# Side-chain requirements of a nanobody against a glutaredoxin family protein

The target was a glutaredoxin family protein from sulfur-oxidizing symbionts, possibly a single domain of it.

Target sequence: MVRLEFYYREGCHLCESMWHELGDYRSRNNLEFSCIDISRDESLETRYGDMVPVLAHGERVIGNYFLDPELLDAFLVNPD

Starting nanobody (VHH), numbered sequentially along the chain: QVQLQESGGGLVQAGGSLRLSCAASGSVSGIYRMGWYRQAPGKQRELVAAISNNDFTVYANSVKGRFTISRDNAANTVYLQMNSLKPEDTAVYYCNVMIRRGGYRPYEYWGQGTQVTVSS

Predicted starting complex, target first:
């Protein structure tokens, strides 16, 4: 089970686009997403506010603004 | 508009090391990702390693633990340190750079390729 964090803000068009593009990944049995609204947490706003949407694995930012499927696929083959 | 200059390829014996470099010049503001691909005769081009502007790195399973990707942001240069080389690493290695321009999806640029040959 690989756990990914999706950091977003309500009303963010890039956030909606990335979440939509993650559609096929979201249906996978070995992959779990935690969707986190950064507007509810000042520390998350400080860390990610200028970067949303952010796709992360723990402390590592896999990508932001746009989904990079080739990079994500390569990570998922060997996530550590 | 973007030029990629690869260097560091060559002939090396199995177990040896090489360091590839790729310097990007021209309209290079906004580099989003830099990486290396390779293509062996009769095979499809495959991703070897990539490093993002967030310093996130990925490696092909076949090279993990032996190859290390790194970058010098001031020089717009990506490196691939290739250790413990095997004959199956023999391929043309291509530099790949993705550049984000404004709000558009990233543009992709390719180097001319550099030959790496690993003899037994």
């Amino acid at each position: 089970m690989v756990r990914l964090e999706f950091y977003y803000r309500e009303g963010c068009h890039l956030c909606e686009s990335m979440w939509h593009e993650l559609g096929d990944y979201r249906s996978r049995n070995n992959l779990e997403f935690s969707c986190i609204d950064i507007s509810r947490d000042e520390s998350l706003e400080t860390r990610y506010g200028d970067m949303v949407p952010v796709l992360a694995h723990g402390e590592r930012v896999i990508g932001n603004y746009f989904l990079d499927p080739e990079l994500l696929d390569a990570f998922l083959v060997n996530p550590d | 508009q973007v030029q990629l200059q690869e260097s560091g390829g060559g002939l090396v014996q199995a177990g040896g090391s090489l360091r590839l470099s790729c310097a990007a010049s021209g309209s290079v503001s906004g580099i989003y990702r830099m990486g290396w691909y390779r293509q062996a005769p009769g095979k499809q081009r495959e991703l070897v390693a990539a490093i993002s502007n967030n310093d996130f790195t990925v490696y092909a399973n076949s090279v993990k633990g032996r190859f290390t990707i790194s970058r010098d942001n001031a020089a717009n240069t990506v490196y691939l340190q290739m250790n413990s080389l095997k004959p199956e690493d023999t391929a043309v290695y291509y530099c790949n750079v993705m550049i984000r321009r404004g709000g558009y999806r990233p543009y992709e640029y390719w180097g001319q390729g550099t030959q790496v040959t690993v003899s037994s």

All structures and effects on binding described here came from computation, and none was measured.

## CDR1 and CDR2

The first trial applied Y32L/V58T to the starting design. Binder Y32, in CDR1, hydrogen-bonded to the backbone of target N64 and F66, while binder V58, in CDR2, packed against target L71, A74 and F75. Checked in silico, the pair looked like a large downgrade, and the template, meaning the best design so far, stayed as it was. No reliable binding pose emerged. Leucine lacks tyrosine's hydroxyl and threonine brings one to a nonpolar helix face, so either edit could have been responsible.

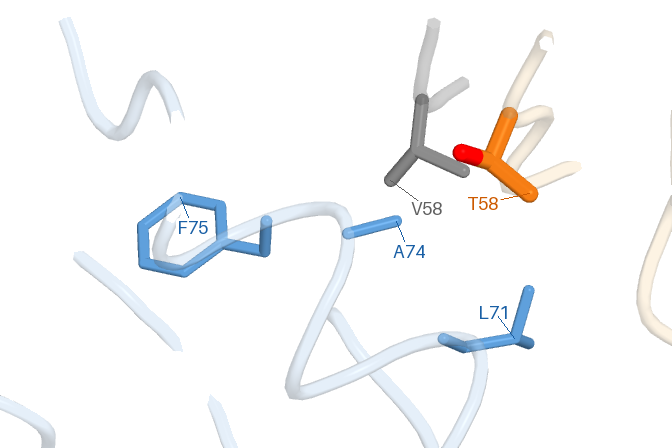
V58T beside target L71, A74 and F75, with the old side chain in gray, the new one in orange and target residues in blue. In every panel, a dashed line is a polar contact in that particular model; the description keeps to bonds found in a majority of the models.

R33Y/N54I replaced binder R33, which formed salt bridges with target D68 and E70, and binder N54, which lay against target V61 and hydrogen-bonded to N64. With these edits, the target was predicted to find the nanobody a far looser partner, and both were discarded. The complex could not be modelled with confidence, plausibly because a complementary charge and a hydrogen-bonding amide had been removed together.

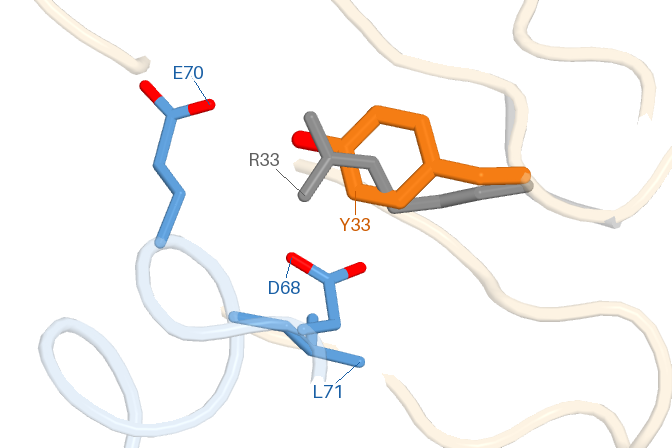
R33Y superimposed on the template's pose, with target D68, E70 and L71.

S52T altered a CDR2 serine that only grazed target L71. When it was introduced, predicted binding improved, and the variant became the template. T52 lightly touched both I62 and L71 of the target. Its added methyl group probably filled a little space between these aliphatic side chains while preserving the hydroxyl.

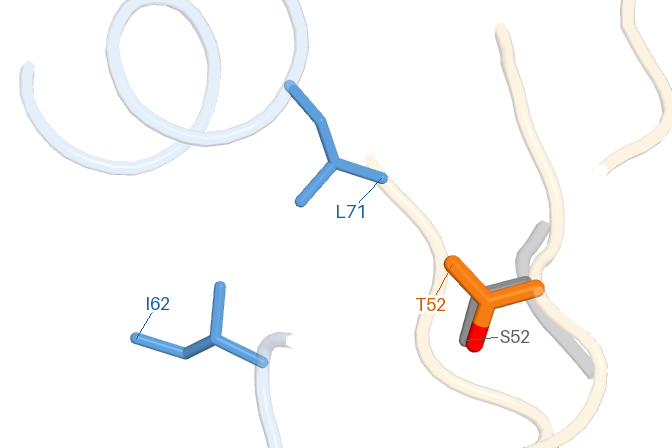
S52T with target I62 and L71.

## Around target F66 and the neighbouring strand

Y104R changed a CDR3 tyrosine in marginal contact with target L14 and F66. The edit made little difference to predicted binding and was not retained. R104 brushed F66 alone. That an aromatic ring and a charged chain served about equally suggested that this side chain contributed little.

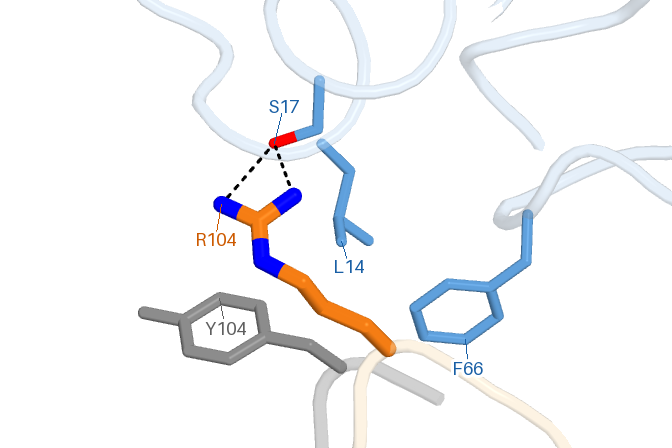
Y104R with target L14, S17 and F66.

N54V/R100V removed the binder amide that met target V61 and N64, together with a CDR3 arginine resting on target Y65 and F66. The prediction amounted to a large loss for binding, and the template was kept. V54 barely reached target M51 and V61 and made no hydrogen bond, V100 retained only F66, and binder R105 lost its salt bridge to target E21. The shorter reach at 100 and the missing polar group at 54 may both have mattered.

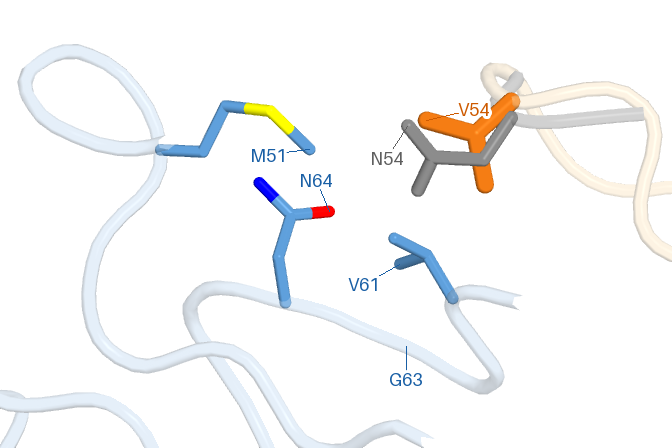
N54V with target M51, V61, G63 and N64.

In the template, binder R33 now paired with target D68 and leaned on L71, while binder V58 covered target L71, A74 and F75. Incorporating R33A/V58L was expected to reduce affinity sharply, so neither edit was carried forward. No dependable pose was found. Alanine supplies neither arginine's charge nor its length, and leucine may have crowded the helix, although the two effects could not be separated.

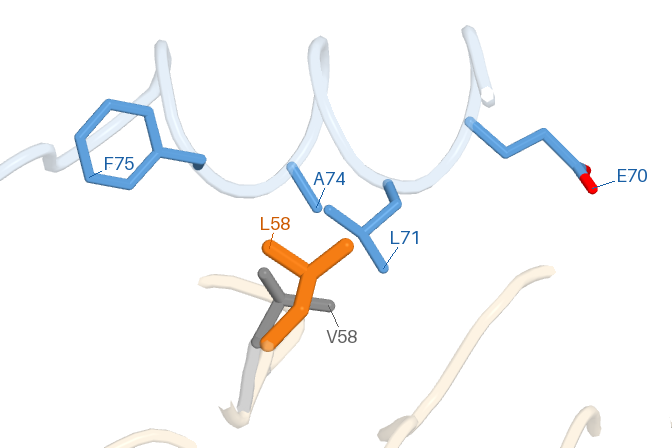
V58L overlaid on the template's pose, with target E70, L71, A74 and F75.

F56L/Y104G edited binder F56, a CDR2 ring spanning target R60, V61, I62, L71 and F75, and binder Y104, which skimmed target L14 and F66. In the calculation the pair looked roughly neutral, and it was set aside. L56 kept every partner but V61, and G104 had no stable contact. Binder T52 settled against target L71, while binder R100 lost target Y65 and binder R105 lost target E21. Leucine apparently preserved enough nonpolar surface in this setting.

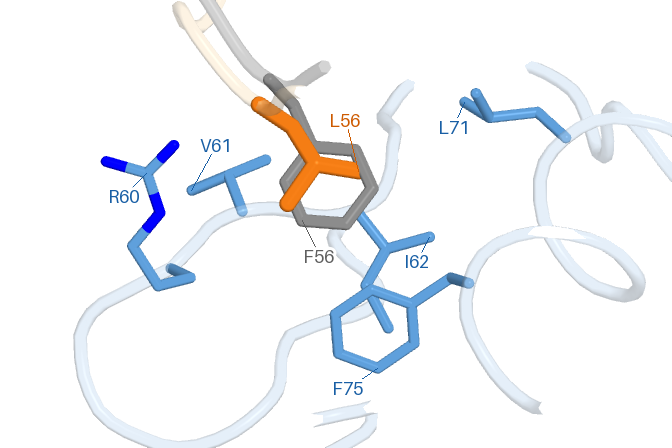
F56L with target R60, V61, I62, L71 and F75.

Y32L/F56L combined the same replacement of that ring with an edit to binder Y32, then hydrogen-bonded to the backbone of target N64. The target was predicted to find this variant an essentially unchanged partner, and the template stood. L32 packed on target F66, and L56 on I62 and F75 only. Binder T52, M98 and Y104 gained packing against target L71, D68 and H13, respectively, perhaps compensating. Tolerance of Y32L here cast suspicion on V58T in the first trial, though the accompanying residues differed.

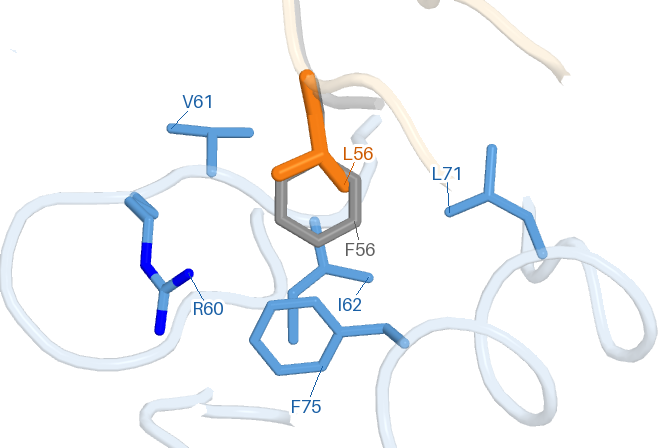
F56L among target R60, V61, I62, L71 and F75.

Y32S/M98D again replaced the binder tyrosine bonded to target N64, along with a CDR3 methionine that just touched target D68. When these edits entered the template, predicted binding declined steeply, and they were dropped. The binder could not be placed reliably. Aspartate near D68 would be expected to cause charge repulsion, and serine lacks the bulk that tyrosine and leucine both offered at 32.

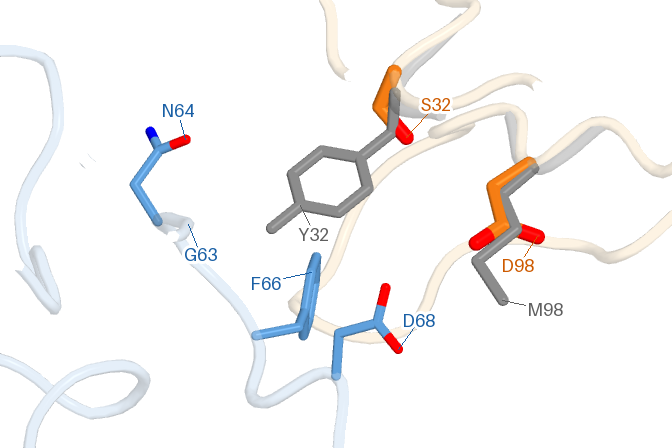
Y32S/M98D superimposed on the template's pose, with target G63, N64, F66 and D68.

G103M/R105H changed two CDR3 residues, a glycine scarcely touching target F66 and an arginine salt-bridged to target E21. The pair was predicted to improve binding, and the variant became the new template. M103 packed against target L14, and H105 against F66. Added packing on these nonpolar residues seemed to outweigh the lost salt bridge, although neither edit could be credited alone.

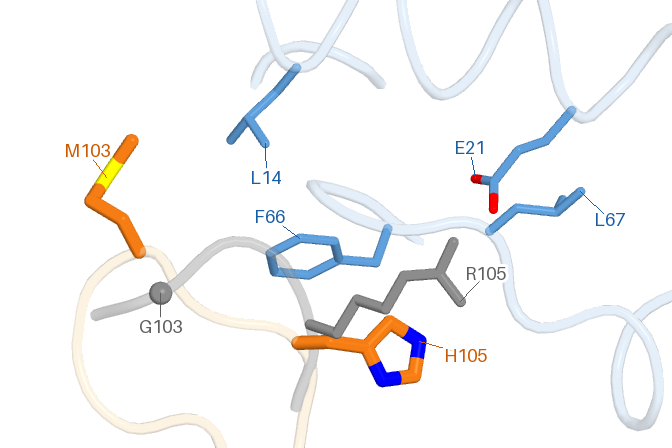
G103M/R105H with target L14, E21, F66 and L67.

## The CDR2 contact surface and its periphery

V28I/F56L involved a CDR1 valine with no lasting target contact and the binder ring lying across target R60, V61, I62, L71 and F75. The model read this as a severe loss for binding, and the template was retained. I28 remained out of contact and L56 lost only V61, but binder N54 and K64 lost their hydrogen bonds to target N64 and the N78 backbone. New hydrogen bonds from binder Y32 to target D68 and binder R100 to target N64, and packing of binder M103 on target Y65, evidently did not compensate. Since F56L had been tolerated earlier, V28I or the altered CDR3 may have contributed, but the contacts gave no clear explanation.

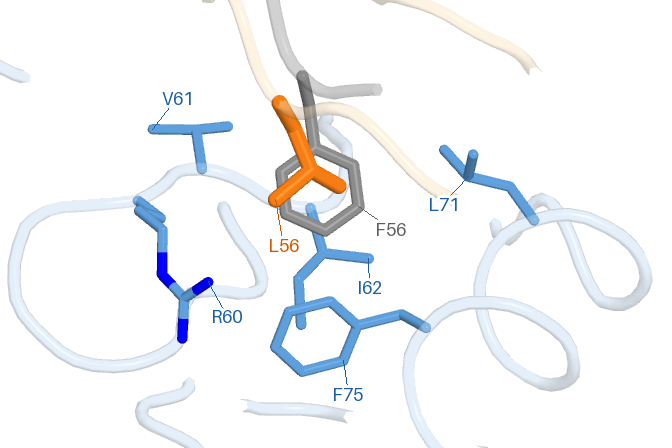
F56L against target R60, V61, I62, L71 and F75.

Binder T52 by now packed on target L71, and binder P106, in CDR3, on target F66. Incorporating T52V/P106V was predicted to lower affinity greatly, and the edits were abandoned. No convincing pose was obtained. Valine matches threonine's shape but lacks the hydroxyl shared by serine and threonine, and replacing proline may have loosened the CDR3 loop.

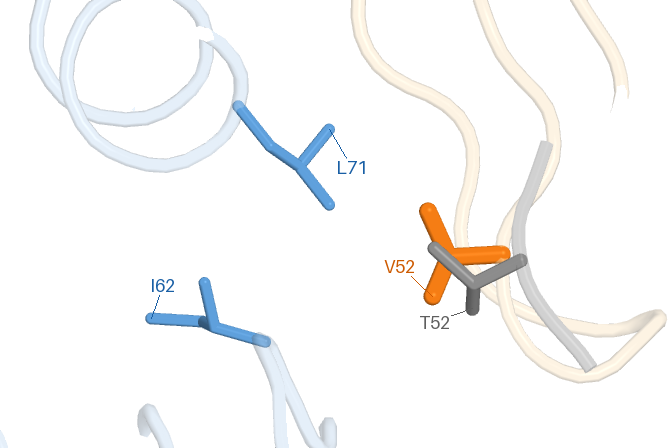
T52V with target I62 and L71.

V28T/Y104G changed binder V28, which had no steady partner, and binder Y104, which merely brushed target F66. Assessed computationally, the pair looked like an upgrade, and it was adopted into the template. Neither new residue made a persistent contact. Binder M103 gained packing on target F66, while binder Y37, F56 and R100 lost packing on target E70, L71 and Y65, respectively. Glycine may have let CDR3 seat M103 better, but Y104G had brought no gain alongside F56L, and the contacts did not settle the cause.

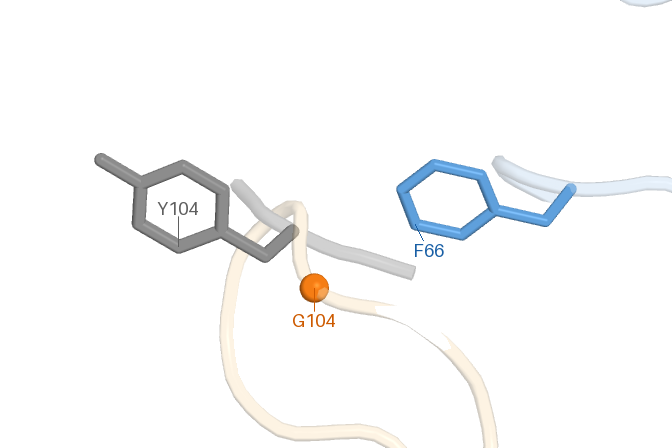
Y104G with target F66.

## The acidic patch and the surface between strand and helix

R33Y/F56K replaced binder R33, which bridged target D68 and E70 and packed on L71, and binder F56, now resting on target R60, V61, I62 and F75. The target was expected to hold this variant far more loosely, and the template was unchanged. The pose was uncertain. Tyrosine could not form the salt bridges, and lysine would bring a positive charge to a largely nonpolar surface beside target R60.

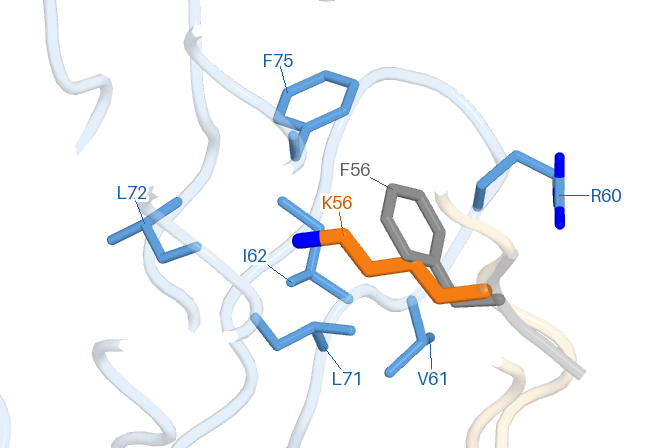
F56K overlaid on the template's pose, with target R60, V61, I62, L71, L72 and F75.

R33L/F56M exchanged the same two binder residues, with the same contacts, for nonpolar ones. On their introduction, modelled binding fell markedly, and neither was kept. Again no trustworthy pose resulted. Methionine is chemically compatible with target I62 and F75, so the charge missing opposite target D68 and E70 was the likelier cause, though it was not isolated.

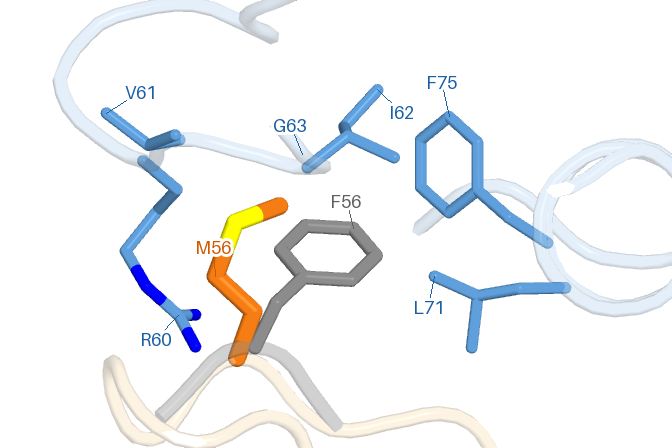
F56M superimposed on the template's pose, with target R60, V61, I62, G63, L71 and F75.

F56Y/R100L added a hydroxyl to the binder ring on target R60, V61, I62 and F75, and replaced the binder arginine lying on target F66. The pair was predicted to impair binding severely and was rejected. No pose could be assigned with confidence. The hydroxyl may have fitted poorly among nonpolar neighbours, while leucine, like valine before it, lacked arginine's length and charge.

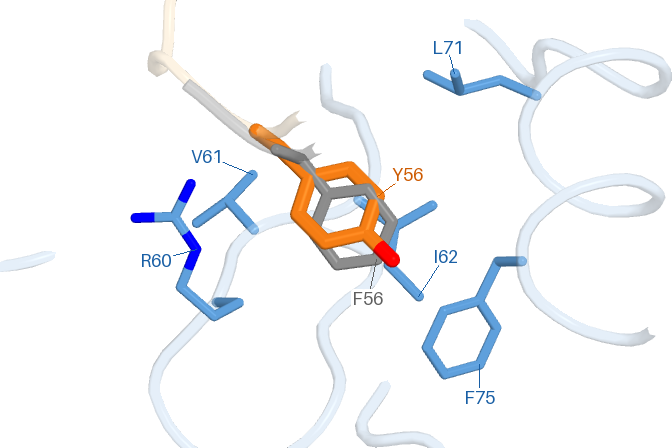
F56Y with target R60, V61, I62, L71 and F75.

R33K/M103I edited the binder arginine contacting target D68, E70 and L71, and the binder methionine packed against target L14 and F66. The computed result was a major loss for binding, leaving the template in place. K33 preserved both salt bridges but lost L71, which binder F56 regained, and I103 barely touched F66. Keeping the charge was thus insufficient in this pair. Arginine's packing, methionine's flexible reach or both probably mattered.

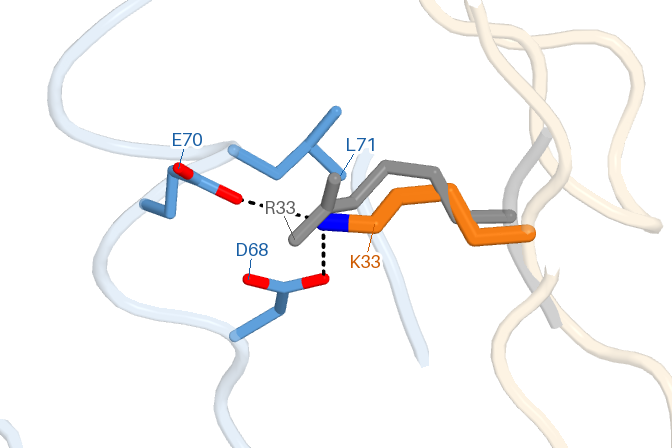
R33K with target D68, E70 and L71.

F56I/T57E changed the binder ring covering target R60, V61, I62 and F75, and the adjacent threonine, which only skirted R60. Incorporating both was expected to cut affinity substantially, and they were not adopted. The model offered no reliable pose. Isoleucine branches close to the backbone and may have fitted less well than phenylalanine or leucine. Glutamate could in principle have paired with target R60, but no benefit was apparent.

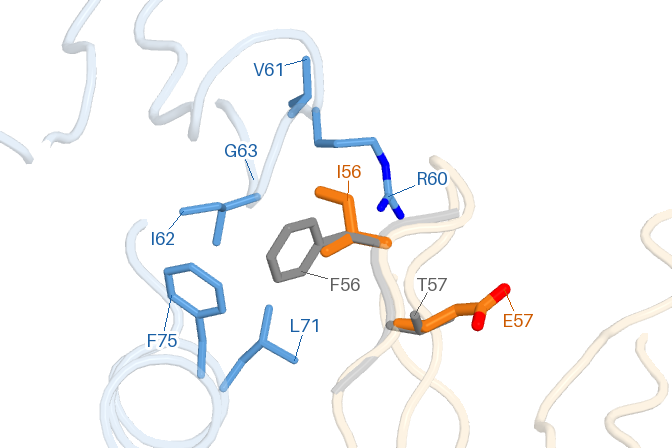
F56I/T57E overlaid on the template's pose, with target R60, V61, I62, G63, L71 and F75.

## The interface as a whole

The best design carried V28T/S52T/G103M/Y104G/R105H. It was predicted to bind far better than the starting nanobody, through a confidently modelled interface.

Final sequence: QVQLQESGGGLVQAGGSLRLSCAASGSTSGIYRMGWYRQAPGKQRELVAAITNNDFTVYANSVKGRFTISRDNAANTVYLQMNSLKPEDTAVYYCNVMIRRGMGHPYEYWGQGTQVTVSS

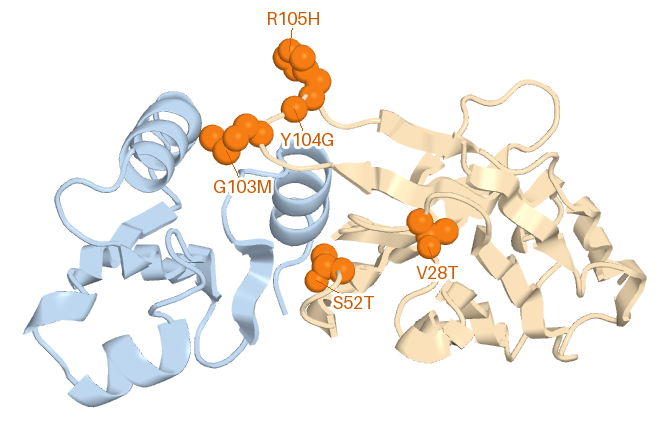
The whole final complex, with the target in pale blue, the binder in pale orange and side chains differing from the start as orange spheres.

The predictions favored a binder that combined a positive charge opposite target D68 and E70 with nonpolar packing on either side. Arginine at binder position 33 supplied both salt bridges and also covered target L71. In CDR2, the preferred residues were threonine at 52 against target L71, phenylalanine at 56 across target R60, V61, I62 and F75, and a compact valine at 58 on target L71, A74 and F75. Leucine at 56 was tolerated only in some settings. In CDR3, the long side chains of R100 and M103 covered target F66, with M103 also reaching L14, whereas position 104 needed no side chain.

Hydrogen bonds completed the modelled interface, joining binder N54 to target N64, the binder D55 backbone to target R60, binder framework Y37 to target E70, and binder framework N61 and K64 to target N78. The predictions argued against replacing R33, making position 52 or 54 purely aliphatic, placing polar groups at 56 or 58, shortening the reach of 100 or 103, and bringing an acid near target D68. Each of these cautions rested on paired edits, so none established the cost of a single substitution.